Researcher: The binder covers a surface of helices, strands and loops on a DUF4286 domain-containing protein from Mycobacteriaceae.

The target sequence is: MARGIIYLETRPVSPDRVDEYHKWYNDIHLAEICSVDGIVSARRFAPTDGEGPFIAIYELECDDLDAVVDRLGELGRSGKMSSLELLDMQTPPIPKVYREIGSYQK

The starting binder, a nanobody, is: EVQLVESGGGVVQPGGSLRLSCAASGFSLKRVAMYWYRQAAGIERELIASIIGDWIIGYVDSVKGRFTISRDNSENTMYLQMNSLRAEDTGLYYCAALRDRNGNEDEYWGQGTLVTVSS

In silico complex, binder last:
Amino acid sequence: MARGIIYLETRPVSPDRVDEYHKWYNDIHLAEICSVDGIVSARRFAPTDGEGPFIAIYELECDDLDAVVDRLGELGRSGKMSSLELLDMQTPPIPKVYREIGSYQK
Amino acid sequence: EVQLVESGGGVVQPGGSLRLSCAASGFSLKRVAMYWYRQAAGIERELIASIIGDWIIGYVDSVKGRFTISRDNSENTMYLQMNSLRAEDTGLYYCAALRDRNGNEDEYWGQGTLVTVSS
């Protein structure tokens, strides 16, 4: 069982739609992404002292992290996800995938 | 050396189809954010489709349902299948890649391939 994350920064499509963007992301989009086998949870973050970008961290647990990423690609191509119209695609999101290489639990 | 080369443009009648290719060299396109942009005469480039790490795919509304972005890792090539073409789809189509190298984000562009939709 390998563990990792997907780290992604996104921005709302426009300032007048920020509340819609957060509501859609939190209420719909996170669950759609976490429907993929191997994505076990998601958290979103705002900066403590400013506006965006906003961070999403998806926790991965799978024997093969590449397979999880491939299944996300299939989900995106399937047309089953809700519209990404609320994301700023003019500043395109840049996802990064990391494998866990250490941990500590209090 | 990183290069992106578009091909597959041409002249087509309304309602027709074209498949654009973006061949990458000097890097693997696996897990790289890749994009298609288009530019009509006298207008700034607009993003039309994205494939981000093989798992986040986006389209602008004007092409949704008609265009399909995809990639083939064995050929190191991204594609744009364009169906039901309209006159307003005419323009120069570019592919782009955004790579993260040691904390530095590098942006790469092809030279573009022309699509003309006319009767």

How do the two meet?

Modeller: Largely through the binder's CDR2 loop, where I52, W55, I56 and I57 lie against mostly nonpolar target residues. The binder's R31, in CDR1, forms a salt bridge with target D66, and its D100, in CDR3, forms another with target K96. Numbering runs sequentially along each chain, without an antibody scheme. All structures and binding effects here come from computation, not measurement.

Researcher: Take each candidate against the template, meaning the best design so far. What happens to affinity with W to Y at position 55?

Modeller: Predicted affinity falls. The tryptophan lies against target I6, V69, L72 and P95, whereas the tyrosine candidate cannot be placed reliably. The smaller ring may cover that hydrophobic patch less well in this template.

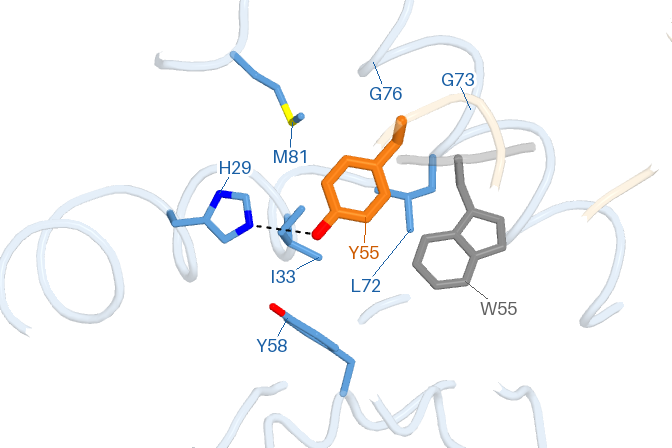
W to Y at position 55, with the old side chain gray, the new one orange and target residues, including H29, Y58 and L72, blue. Each close-up shows one of several predicted models, with close polar atoms joined by dashes; the description keeps to bonds found in a majority of the models.

Researcher: Could G to M at position 58 weaken the interaction?

Modeller: Unlikely; it is predicted to stay similar. This CDR2 glycine only grazes target L84, while methionine reaches target M89. The added contact brings no evident advantage, so the template keeps glycine.

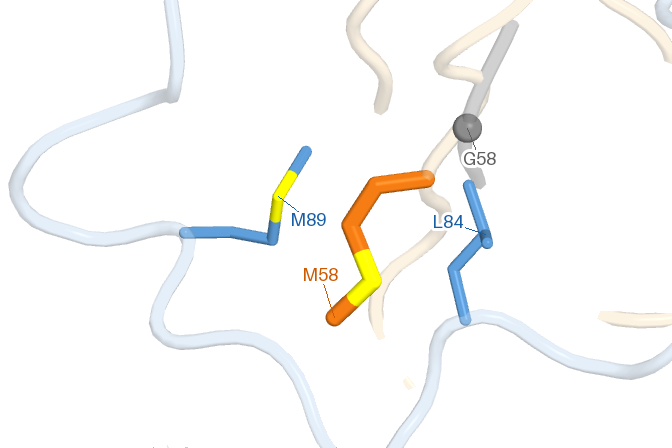
G to M at position 58, with target L84 and M89.

Researcher: Does the candidate with D to E at position 54 bind less or more avidly than the template?

Modeller: About equally avidly, by prediction. In CDR2, the aspartate sits near the like charge of target D70. Glutamate instead touches target G73 and pairs with target R77. That looks favorable, so the contacts leave the tie unexplained.

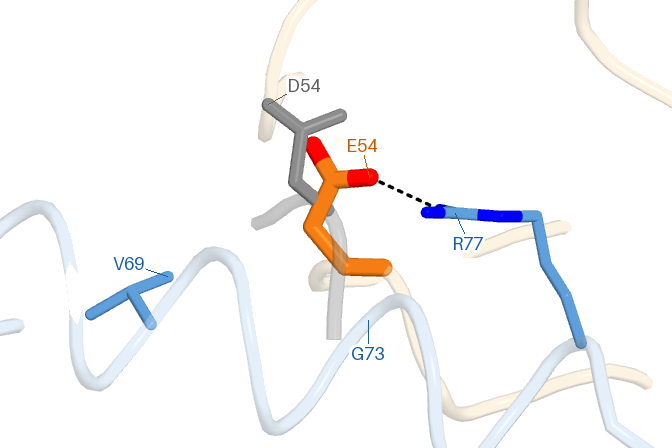
D to E at position 54, with target V69, G73 and R77.

Researcher: How's binding affected by I to E at position 56?

Modeller: Very negatively, in the predictions. Isoleucine rests on target L8, in a strand, and no dependable arrangement emerges with glutamate. Putting a charge against a nonpolar surface is probably costly.

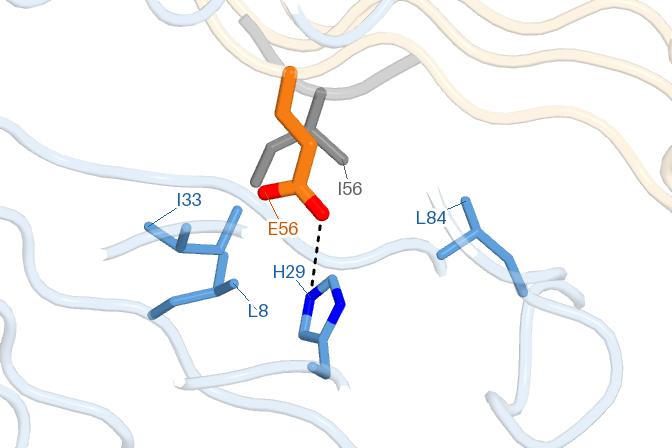
I to E at position 56, with target L8, H29, I33 and L84.

Researcher: What happens to affinity with I to L at position 52?

Modeller: Computed affinity falls. Isoleucine fits against target P93 and P95, while the leucine candidate's placement is uncertain. The two are equally large and both hydrophobic, which suggests that the position of the branch matters.

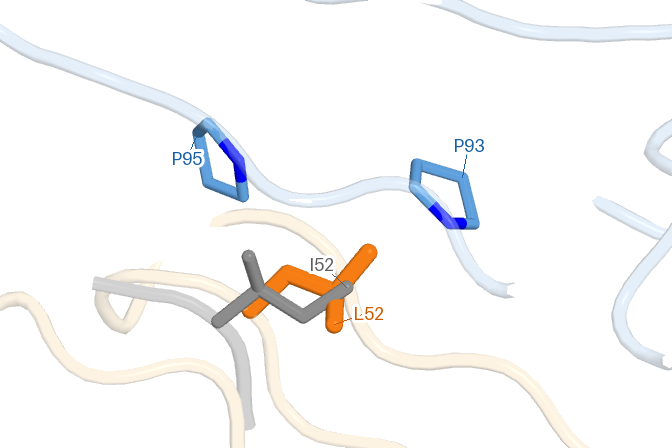
I to L at position 52, with target P93 and P95.

Researcher: Could I to M at position 52 weaken the interaction?

Modeller: Unlikely; the modelled strength is similar. Methionine keeps target P93 and P95 and adds P92, which the binder's framework L47 now also touches. Its flexible, unbranched chain may adapt where leucine cannot, but the template retains isoleucine.

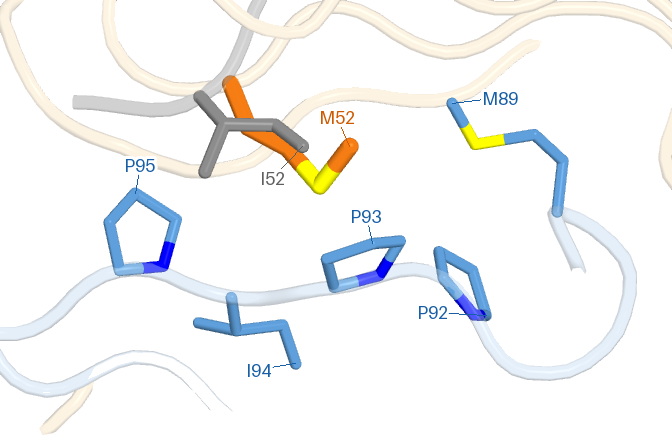
I to M at position 52, with target P92, P93 and P95.

Researcher: With I to L at position 57, does the nanobody bind less or more avidly?

Modeller: Less avidly, the prediction says. Isoleucine lies on a target helix at G76 and R77. Its shape may suit the shallow surface at that glycine, though there is no trustworthy leucine structure to compare.

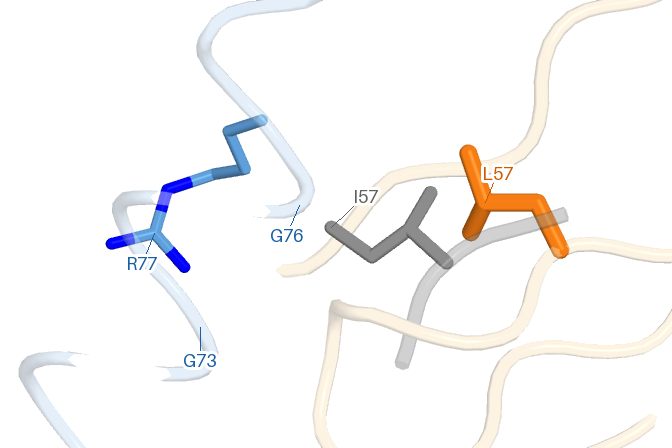
I to L at position 57, with target G73, G76 and R77.

Researcher: How's binding affected by D to F at position 54?

Modeller: It isn't, really, as computed. Phenylalanine removes the charge near target D70 and meets target I6, V69, L72, P95 and V97. Binder W55 gains target L8 and I33, plus a hydrogen bond to H29. Much of the phenylalanine's patch is already covered by W55 in the template, which may limit the benefit. Aspartate stays.

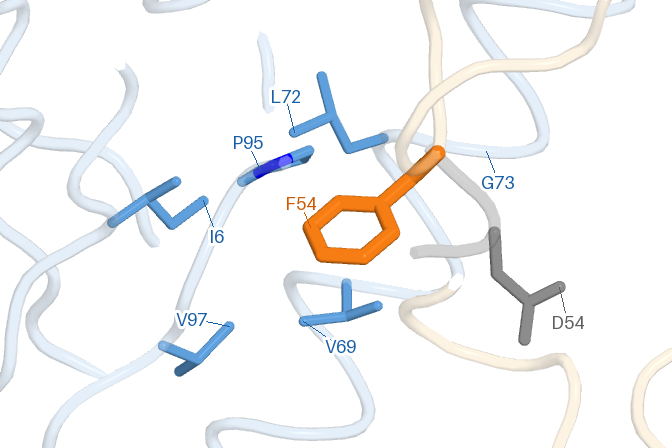
D to F at position 54, with target I6, V69, L72, P95 and V97.

Researcher: What happens to affinity with I to D at position 52?

Modeller: It is predicted to fall steeply, and the complex has no reliable geometry. Target P93 and P95 offer isoleucine nonpolar rings, which presumably cannot compensate a carboxylate for shedding its water.

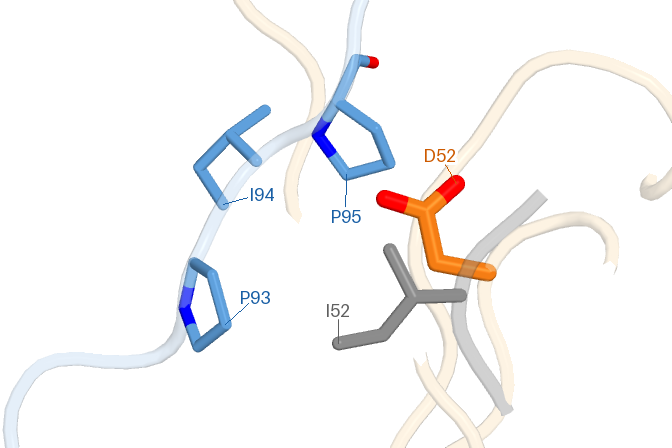
I to D at position 52, laid onto the template's pose, with target P93, I94 and P95.

Researcher: Could G to L at position 53 weaken the interaction?

Modeller: Unlikely; it is expected to strengthen it. This CDR2 glycine has no lasting contact, whereas leucine reaches target V69 and P95. Binder L47 and S50 gain target P92, and binder D54 gains target R77, while binder I52 loses target P93 and binder W55 loses target I6. The loop seems to settle differently. L53 joins the template.

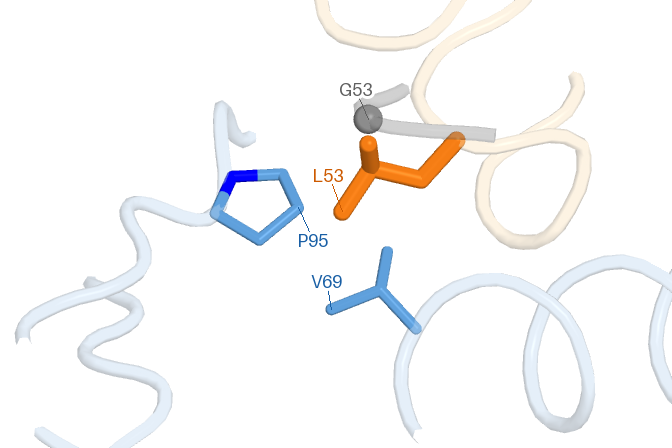
G to L at position 53, with target V69 and P95.

Researcher: Does R to L at position 31 make binding less or more avid?

Modeller: Less avid, as modelled. Arginine touches target V69 and forms a salt bridge with D66 on the same helix. Leucine keeps only V69. Some CDR2 contacts shift too, but the lost charge pairing is a likely cause.

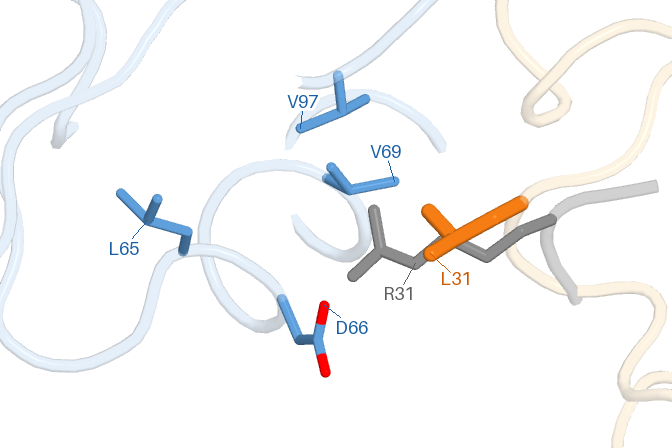
R to L at position 31, with target D66 and V69.

Researcher: How's binding affected by A to P at position 33?

Modeller: Positively, by prediction. The CDR1 alanine makes no consistent contact, while proline meets target I94, although binder I56 leaves target L8. The ring may help by adding nonpolar contact or stiffening the backbone. The template now carries P33 and L53.

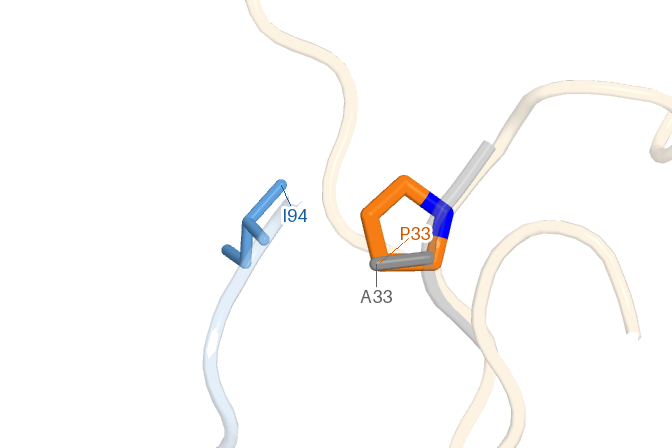
A to P at position 33, with target I94.

Researcher: What happens to affinity with L to A at position 53?

Modeller: Predicted affinity holds steady. Leucine's contacts with target V69 and P95 shrink to a light brush with P95, and neighboring contacts rearrange. Perhaps replacing a flexible glycine matters more here than adding bulk. The template keeps leucine.

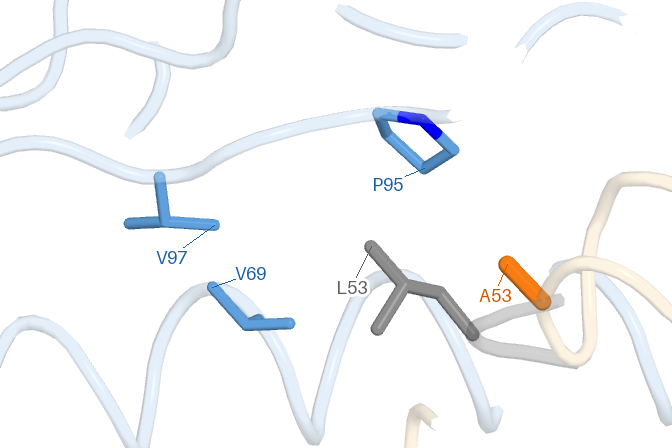
L to A at position 53, with target V69, P95 and V97.

Researcher: Could R to W at position 31 weaken the interaction?

Modeller: Yes, it is predicted to weaken it greatly. In this template, arginine forms salt bridges with target D66 and D70, hydrogen bonds to the D66 backbone and touches V69. Tryptophan merely leans on target D66 and V69. A bulky neutral ring seems a poor match for this acidic spot.

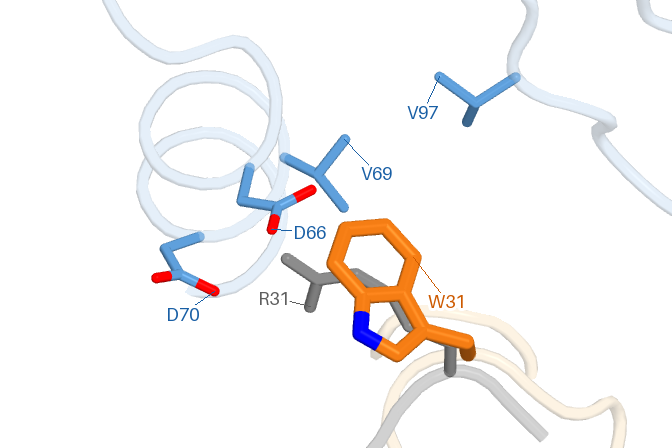
R to W at position 31, with target D66, V69 and D70.

Researcher: Does the candidate with D to S at position 54 bind less or more avidly?

Modeller: Far less avidly, as computed. Aspartate now rests against target G73 and R77 and forms a salt bridge with the latter, while serine keeps only G73. Losing that bridge probably matters. Phenylalanine also lacks a charge and is tolerated in the starting design, but there it has no bridge to lose and brings hydrophobic contacts of its own.

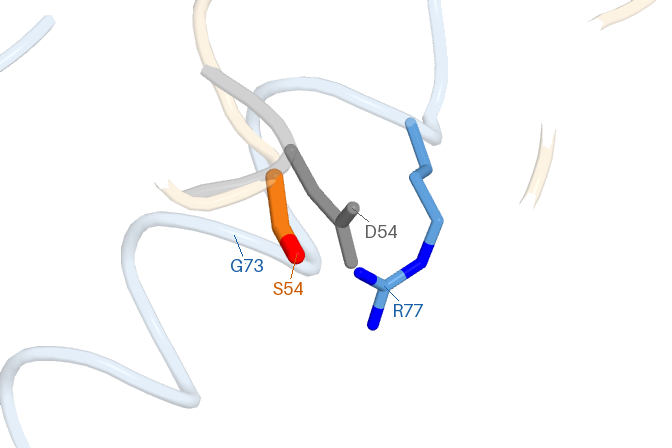
D to S at position 54, with target G73 and R77.

Researcher: How's binding affected by I to Y at position 56?

Modeller: Negatively, by a large predicted margin. Isoleucine now sits against target M89, P93 and P95. Tyrosine keeps P93 and reaches target L8, H29, L84 and L87, hydrogen bonding to H29. Meanwhile binder W55 loses target H29, and binder L53 loses target V69. The large ring may win its contacts at its neighbors' expense.

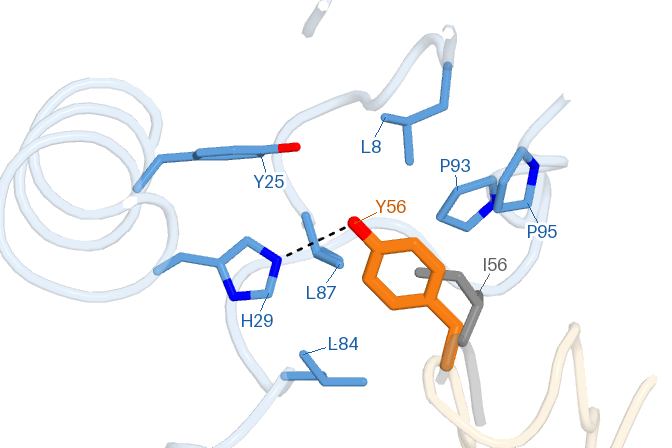
I to Y at position 56, with target L8, H29, L84, L87 and P93.

Researcher: What happens to affinity with R to H at position 31?

Modeller: Modelled affinity falls. Histidine still touches target V69 and hydrogen bonds to target D66 and D70, but arginine's salt bridges are gone. Since histidine is mostly uncharged, this suggests, as leucine and tryptophan do, that positive charge counts here.

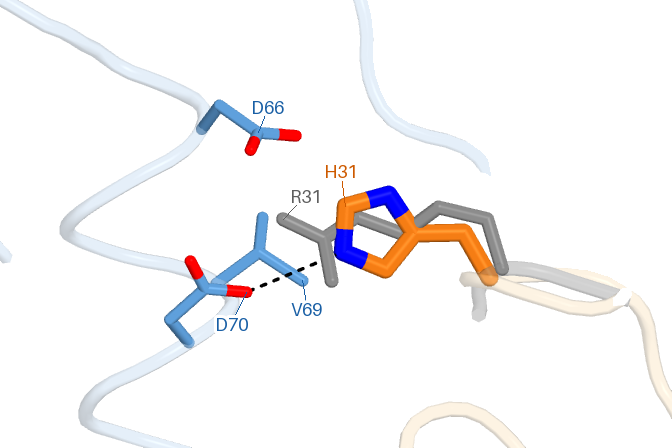
R to H at position 31, with target D66, V69 and D70.

Researcher: Could W to Y at position 55 weaken the interaction in the current template?

Modeller: Unlikely; here it is predicted to strengthen it. Tryptophan now lies among target L8, H29, I33, Y58, L72, M81 and P95, a different setting from the start. Tyrosine keeps all of these except L8 and adds hydrogen bonds to target H29 and Y58. With P33 and L53 present, its hydroxyl seems placed to find polar partners, which may explain the reversal. Y55 enters the template.

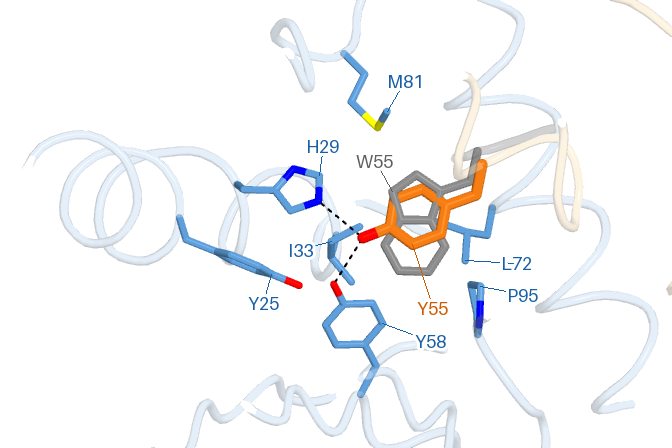
W to Y at position 55, with target H29, I33, Y58, L72, M81 and P95.

Researcher: With I to M at position 56, is binding less or more avid?

Modeller: Much less avid, by prediction. Methionine retains target M89 and P93 and trades P95 for L8 and L84. Among other shifts, binder D54 no longer rests against target R77, and binder S50 leaves target P92. Hydrophobicity alone seems insufficient, and isoleucine's compact shape may keep the loop seated.

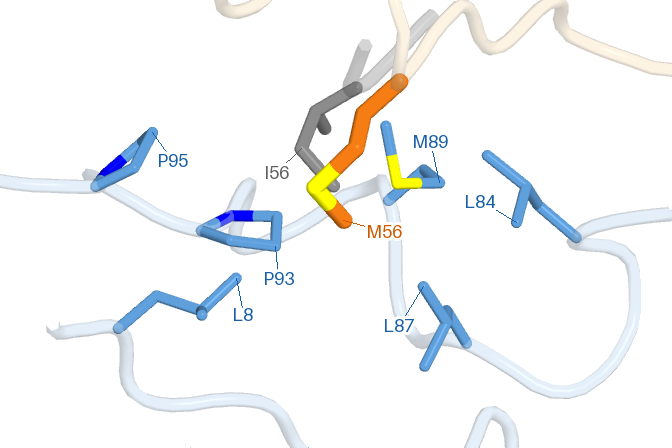
I to M at position 56, with target L8, L84, M89, P93 and P95.

Researcher: Which design is best overall?

Modeller: The one with three mutations: A to P at position 33, G to L at position 53 and W to Y at position 55. It is predicted to bind far better than the start, and its interface is modelled with confidence.

Its sequence is: EVQLVESGGGVVQPGGSLRLSCAASGFSLKRVPMYWYRQAAGIERELIASIILDYIIGYVDSVKGRFTISRDNSENTMYLQMNSLRAEDTGLYYCAALRDRNGNEDEYWGQGTLVTVSS

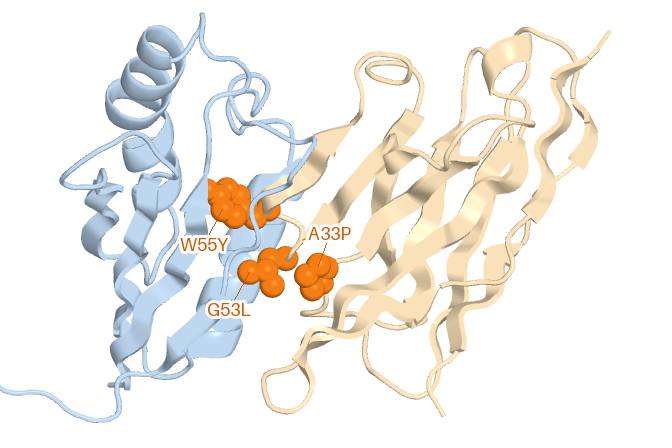
The whole final complex, with the target pale blue, the binder pale orange and the side chains that differ from the start as orange spheres.

Researcher: What does this target want from a binder?

Modeller: The predictions favor a closely fitted, mostly hydrophobic CDR2. Isoleucine suits binder positions 52 and 56, against the target's proline-rich loop, with methionine tolerated at 52. Position 53 prefers leucine to glycine, though alanine does about as well as leucine. Proline helps at 33, although its contact with target I94 is not evident in the final complex. In that setting, position 55 favors tyrosine, which combines nonpolar contact with hydrogen bonds to target H29 and Y58.

Around this core, the predictions favor complementary charges: binder R31 against target D66 and D70, and binder D54 against target R77. Binder K30 pairs with the same two aspartates, and binder E105 with target K96, though no candidate tests either.

They argue against leucine, tryptophan or histidine at binder position 31, acidic residues at 52 or 56, serine at 54, tyrosine or methionine at 56, and even leucine for isoleucine at 52 or 57. Extra contacts alone do not ensure better predicted binding, and a mutation that hurts in one template can help once its neighbors change.